A tyrosine in a short loop, with an isoleucine and a glutamate close by, marks this site on a peptidoglycan binding-like domain-containing protein from Campylobacterales. The structures here were computed rather than measured, so every effect on binding is a prediction.

Target sequence: MKQREAKVSFQALSMGESGTMVYIVQKILNTIGYELKEDGIFSFKTQKAVKEFQETKDTLLVDGIVGYKTMKAIDEMSSISQIDK

Starting nanobody, numbered sequentially rather than by an antibody scheme: QVQLVESGGGLVQAGASLRLSCAASGSLSGIRILRAGWYRQAPGKQRELVAAIGSFGDRINYADSVKGRFTISRDRAKNMVYLQMNSLKPEDTAVYYCNFKLLTKRNLYNSWGQGTQVTVSS

Predicted starting complex, target first:
């Protein structure tokens, strides 16, 4: 399966999931400015933030799912926000 | 190029109310407005925070001097942010500026409006 195996052990994150990776996504989105609760629970607000972020990128599907491309884009933007102070 | 336009200022007597509006204009395709707020600056003083509101309409913060009198709100669909100013005092006289944190394809930055004058007479 090219999408699932191309990014070895990459697992998409979506509404209803919880755990350390959800917490990390929330923390990175908060560095950008979304002000989510960093509870490691992929709730409706987390999904809304992901969808709104995806809407700012030409190459992302607006599905509220944090796959490889979305994760990469979020990480890249969070690095820019720390430089801008 | 997003431009912020404040409106709703004016001259009023103490005790009156005003409602300020801030609109984002220009091309908003691929742009999201995150935290937004109102600041004010009186002559000879530094610009100070009046009220701020998070991207989802929560995480609201007020300056102590305006708590209970001012209410910030937003309409996310219209990209509008409002400041309802009740029980106005002469000390509220200032130029009021709106501020939006903007997320674009390539950048995060704060954008400021040109300001709207609020004058409160005794």
């Amino acid at each position: 399966m090219k999408q699932r195996e191309a990014k070895v052990s990459f697992q998409a994150l979506s509404m209803g999931e919880s755990g350390t990776m959800v917490y990390i996504v929330q923390k990175i989105l908060n560095t950008i400015g979304y002000e989510l609760k960093e509870d490691g629970i992929f709730s409706f607000k987390t999904q809304k933030a992901v969808k709104e972020f995806q809407e700012t990128k030409d190459t992302l599907l607006v599905d509220g799912i944090v796959g490889y491309k979305t994760m990469k884009a979020i990480d890249e933007m969070s690095s820019i926000s720390q430089i801008d102070k | 190029q997003v431009q912020l336009v404040e409106s709703g200022g004016g001259l009023v007597q103490a005790g009156a109310s005003l409602r300020l509006s801030c609109a984002a204009s220009g091309s908003l395709s691929g742009i999201r407005i995150l935290r937004a707020g109102w600041y004010r600056q009186a002559p000879g003083k530094q610009r100070e925070l009046v009220a701020a509101i998070g991207s989802f309409g929560d995480r609201i913060n007020y300056a102590d001097s305006v708590k209970g009198r001012f209410t910030i709100s937003r309409d996310r669909a219209k990209n509008m942010v409002y400041l309802q100013m009740n029980s106005l005092k002469p000390e509220d006289t200032a130029v009021y500026y709106c501020n939006f944190k903007l997320l674009t394809k390539r950048n995060l930055y704060n954008s400021w409006g040109q300001g709207t004058q609020v004058t409160v007479s005794s």

Step 1 tried Arg32Val/Phe56Leu/Leu103Trp on the starting nanobody, the first baseline. In CDR1, Arg32 had formed a salt bridge with target Glu55. In CDR2, Phe56 had rested against target Tyr34, Lys48 and Ala49, and in CDR3, Leu103 had nestled among target Ile32, Tyr34, Phe53, Thr56 and Met77. The modelled interaction got weaker. No reliable pose emerged, so lost charge pairing and crowding by tryptophan are only possibilities.

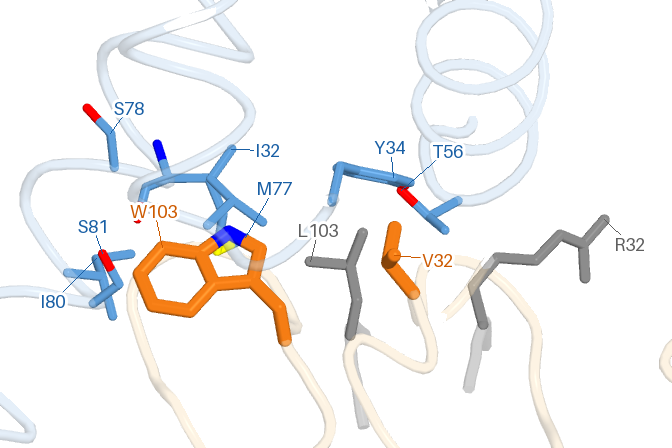
Leu103Trp and Arg32Val overlaid on the earlier pose, with old side chains gray, new ones orange and target residues, including Ile32, Tyr34 and Met77, blue. Only one of the repeated predictions is pictured each time, with dashes for its possible hydrogen bonds; the discussion ignores those that don't recur across predictions.

Step 2, Arg35Lys/Lys101Trp, changed a CDR1 arginine paired with target Glu35 and a CDR3 lysine hydrogen-bonded to the backbone of target Ile32. The result was a weaker modelled interaction. The binder's placement was uncertain, but a rigid indole may be a poor substitute for lysine's flexible donor.

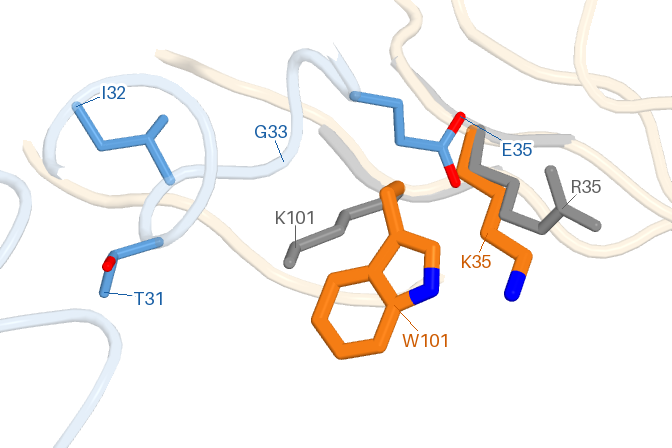
Lys101Trp and Arg35Lys overlaid on the earlier pose beside target Ile32 and Glu35.

Step 3 was Arg32Lys/Phe56Leu/Asn107Gly. Arg32 had lain along target Glu52, Glu55 and Thr56, Phe56 against target Tyr34, and CDR3's Asn107 had grazed target Met77. The modelled interaction weakened, leaving no dependable structure. Losing the aromatic ring, as in step 1, was one plausible cause.

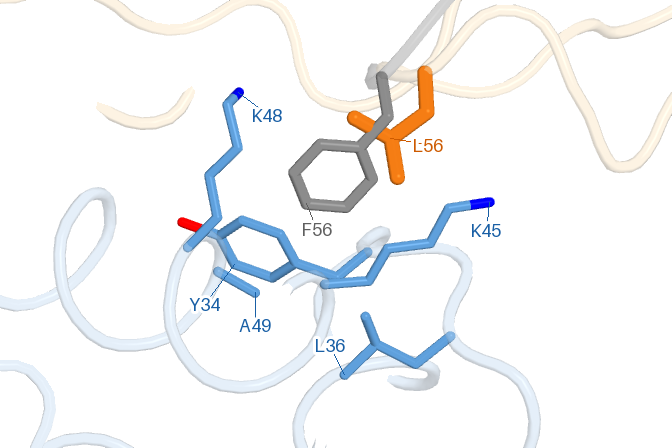
Phe56Leu beside target Tyr34, Lys48 and Ala49.

Step 4 combined Gly30Tyr/Arg32Lys/Ser55Asp. Besides the arginine paired with target Glu55, it replaced a CDR1 glycine brushing target Glu55 and Thr56 and a CDR2 serine skimming the target's Gly33 to Glu35 loop. The modelled interaction came out weaker. The pose was unresolved, though aspartate might have been repelled by the target's glutamates.

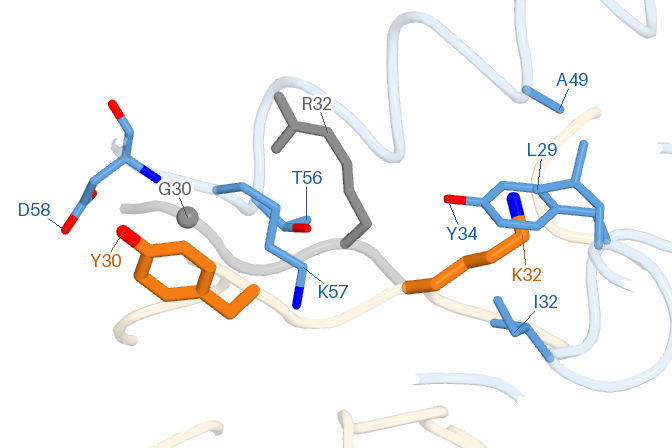
Arg32Lys and Gly30Tyr overlaid on the earlier pose near target Tyr34, Thr56 and Lys57.

In step 5, Arg32Lys/Lys105Arg exchanged two basic residues. Arg32 had paired with target Glu55, while CDR3's Lys105 had paired with target Asp58 and made a backbone hydrogen bond to target Lys57. The modelled interaction got stronger, and this became the baseline. Both salt bridges and the hydrogen bond survived, so the contacts do not explain the gain. Lys32 was evidently tolerable, which casts suspicion on its companions in steps 3 and 4.

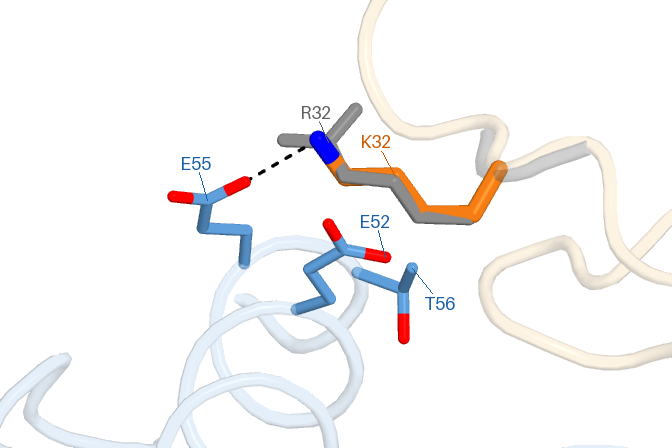
Arg32Lys beside target Glu52, Glu55 and Thr56.

Step 6 introduced Arg59Ser/Leu108Glu/Ser111Asn. CDR2's Arg59 had lain against target Glu35 and hydrogen-bonded to its backbone. In CDR3, Leu108 had covered target Ile32, while Ser111 had no lasting partner. These swaps weakened the modelled interaction. Ser59 scarcely reached the glutamate, Glu108 met target Ser81 instead of Ile32, Asn111 stayed free, and Leu103 lost target Phe53. Poorer hydrophobic coverage and the missing hydrogen bond probably contributed.

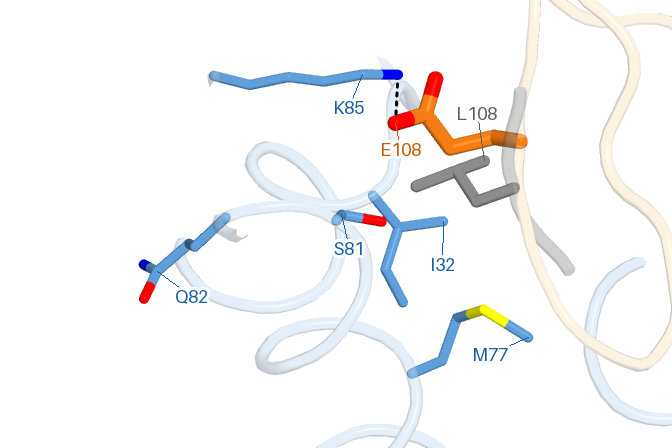
Leu108Glu near target Ile32, Met77 and Ser81.

Step 7, Arg35Gln/Phe56Ile/Tyr109Trp, altered the salt bridge to target Glu35, the ring against target Tyr34, and a CDR3 tyrosine touching target Gln82. The modelled interaction became much weaker. With no trustworthy pose, the cost of removing both a charge and the Phe56 ring remains an inference.

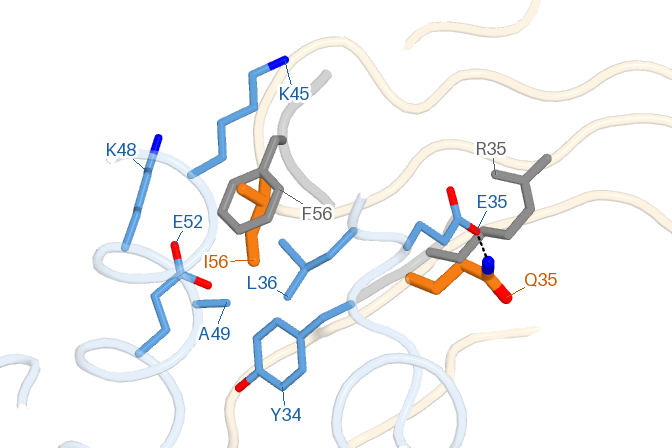
Phe56Ile and Arg35Gln near target Tyr34, Glu35 and Lys48.

Step 8 brought Arg35Lys/Arg59Tyr/Tyr109Lys. Both arginines had engaged target Glu35, and Tyr109 had leaned on target Gln82. A stronger modelled interaction made this the baseline. Tyr59 lay against the glutamate, Lys35 only grazed it, Lys109 found no regular partner, and binder Ser55 gained a backbone hydrogen bond to that same glutamate. A better-seated CDR2 may have outweighed the lost salt bridge.

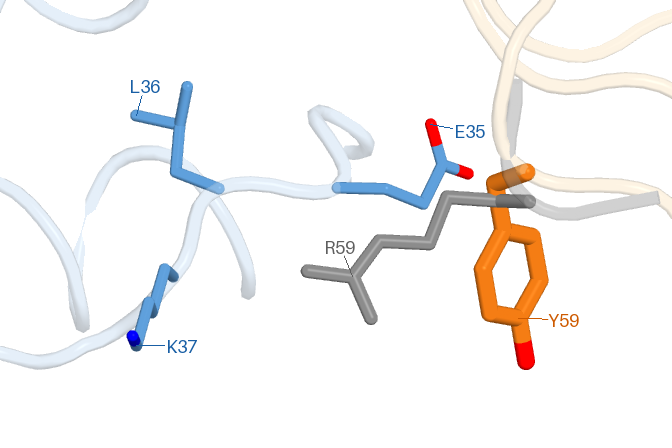
Arg59Tyr beside target Glu35, Leu36 and Lys37.

Step 9 changed CDR1 with Gly30Ser/Lys32Tyr/Lys35Met. Gly30 had lightly touched target Glu55 and Thr56, Lys32 had paired with target Glu55, and Lys35 had just reached target Glu35. The modelled interaction weakened sharply. No pose could be trusted, but removing two positive charges facing acidic residues was a likely cause.

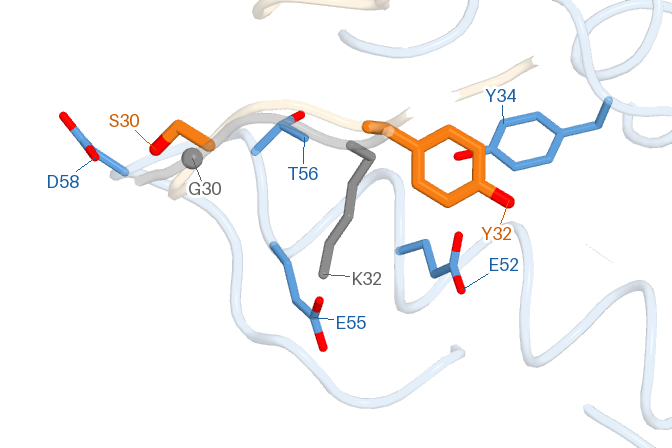
Lys32Tyr and Gly30Ser overlaid on the earlier pose near target Glu52, Glu55 and Thr56.

Step 10 was Leu34Pro/Gly54Asn/Lys109Tyr. CDR1's Leu34 had covered target Ile32, Gly33 and Tyr34, CDR2's Gly54 had skimmed target Glu35, and Lys109 had been unengaged. The modelled interaction got much stronger, and all three swaps entered the baseline.

Pro34 kept the leucine's partners, Asn54 hydrogen-bonded to the backbone of target Tyr34, and Tyr109 made no persistent contact. Binder Lys35 now touched target Gly33 and formed a salt bridge with target Glu35, and framework Arg76 no longer sat near the like charge of target Lys48. The Ser55 backbone bond disappeared, as did binder Asp58's salt bridge to target Lys45. Proline may have stiffened CDR1 while asparagine secured the target loop, though neither was tested alone.

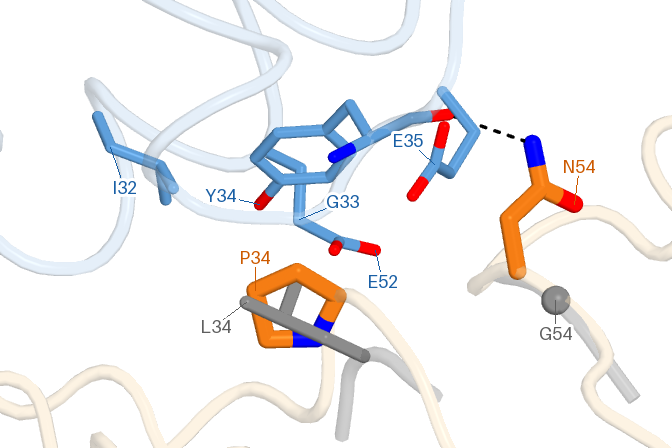
Leu34Pro and Gly54Asn beside target Ile32, Gly33, Tyr34 and Glu35.

In step 11, Pro34Asn/Tyr59Ile/Asn110Asp replaced the proline on the target loop, the ring against target Glu35, and a CDR3 asparagine glancing off target Asp84. The modelled interaction was far weaker, and the pose uncertain. Lost nonpolar contact or repulsion between the aspartates could have been responsible.

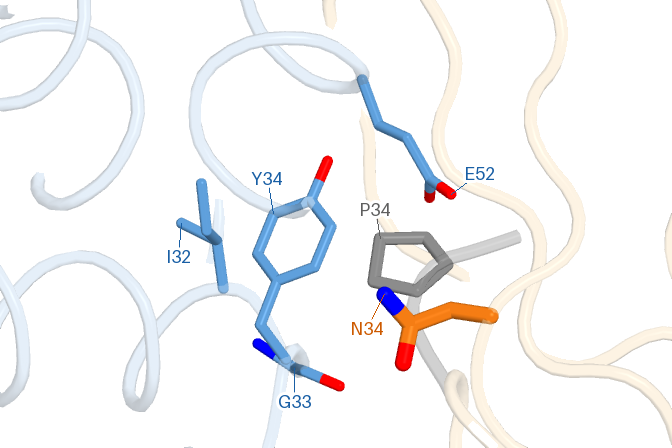
Pro34Asn near target Ile32, Gly33 and Tyr34.

Step 12 tried Gly30Pro/Asp58Glu/Asn107Asp. Binder Asp58 had rested on target Lys45, while Gly30 and Asn107 had made marginal contact with target Thr56 and Met77, respectively. A much weaker modelled interaction followed. Pro30 and Asp107 stayed peripheral, Glu58 formed a salt bridge with target Lys45, and binder Ile60 reached target Glu35. However, Phe56 traded target Tyr34 for Leu36 and Lys45, Asn54 lost its hydrogen bond, and Lys35 left target Gly33. The new contacts apparently could not repay a disturbed hold on the loop.

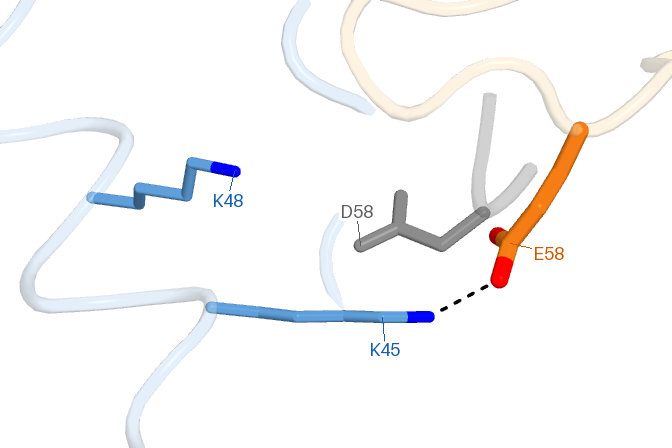
Asp58Glu beside target Lys45 and Lys48.

Step 13, Tyr59Arg/Tyr109Phe/Ser111Gln, changed the tyrosine on target Glu35 and two residues without stable partners. The modelled interaction weakened greatly. Arg59 still touched the glutamate, Phe109 brushed target Ile83, Gln111 stayed free, and binder Asp58 regained its salt bridge to target Lys45. These contacts hardly explain the drop, although together with step 8 they suggest a preference for tyrosine at position 59.

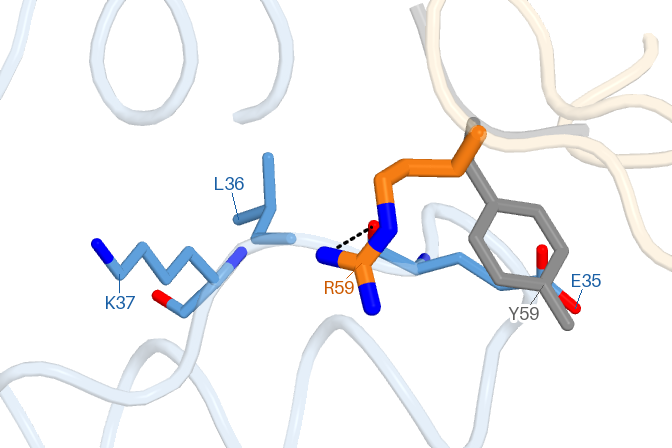
Tyr59Arg beside target Glu35, Leu36 and Lys37.

Step 14 changed CDR2 with Ser55Arg/Phe56Asn/Tyr59Gln. Ser55 had touched target Tyr34 and hydrogen-bonded to target Glu52, Phe56 had contacted both, and Tyr59 had covered target Glu35. The modelled interaction got far weaker. No convincing pose remained, perhaps because two rings were lost and a bulky arginine replaced a snug serine.

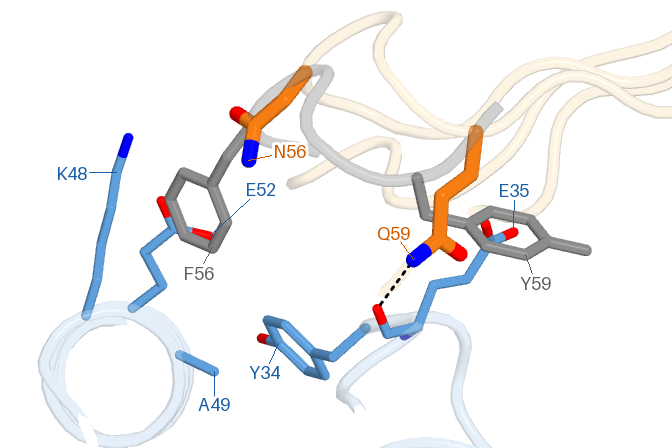
Phe56Asn and Tyr59Gln near target Tyr34, Glu35 and Glu52.

Step 15 was Gly30Leu/Tyr109Ser/Asn110Ser. Gly30 had grazed target Thr56, Asn110 had grazed target Asp84, and Tyr109 had no consistent contact. The modelled interaction turned out weaker. Leu30 brushed target Glu55 and Thr56, both serines just reached target Asp84, and binder Asp58 again paired with target Lys45. The contacts offer no clear reason, so altered loop shape is only a guess.

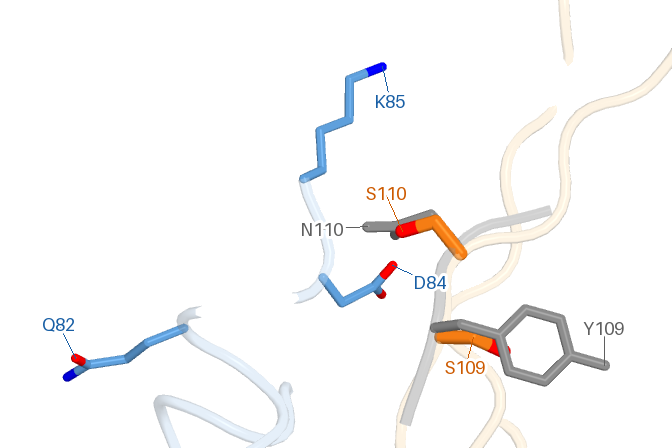
Asn110Ser and Tyr109Ser near target Gln82, Asp84 and Lys85.

Step 16, Pro34Arg/Asn54Leu, replaced the proline against target Ile32, Gly33 and Tyr34 and the asparagine bonded to that tyrosine's backbone. This left the modelled interaction much weaker, without a reliable pose. Leucine's side chain cannot make that hydrogen bond, and arginine probably fitted poorly where compact proline had sat.

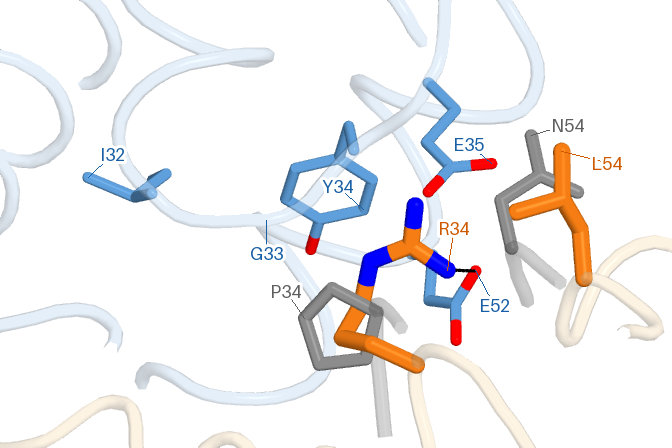
Pro34Arg and Asn54Leu beside target Ile32, Gly33 and Tyr34.

The best design came from step 10 and was predicted to bind much more strongly than the start, with moderate confidence in its interface. It carried Arg32Lys/Leu34Pro/Arg35Lys/Gly54Asn/Arg59Tyr/Lys105Arg, position 109 having returned to tyrosine.

Final sequence: QVQLVESGGGLVQAGASLRLSCAASGSLSGIKIPKAGWYRQAPGKQRELVAAINSFGDYINYADSVKGRFTISRDRAKNMVYLQMNSLKPEDTAVYYCNFKLLTRRNLYNSWGQGTQVTVSS

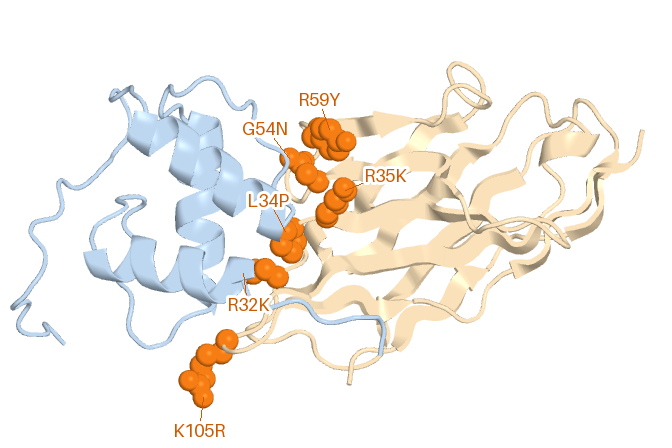
The whole final complex, with the target pale blue, the binder pale orange and side chains that differ from the start as orange spheres.

Overall, the predictions favored a close fit around the target's Ile32 to Glu35 stretch. On the binder, that meant compact proline at 34, hydrogen-bonding asparagine at 54, small polar serine at 55, and aromatic rings at 56 and 59. Leucines at 103 and 108 covered target Ile32 and Met77, while Lys101 bonded to the backbone of target Thr31. Positive side chains at 32, 35, 76 and 105 met target Glu55, Glu35, Glu52 and Asp58, respectively.

Because swaps came in groups, each preference is an inference. Still, the predictions argued against neutralizing binder positions 32 or 35, removing the ring at 56, putting tryptophan at 101 or 103, adding acidic residues near the target's acidic or hydrophobic patches, and giving up contact with target Tyr34 for a peripheral salt bridge.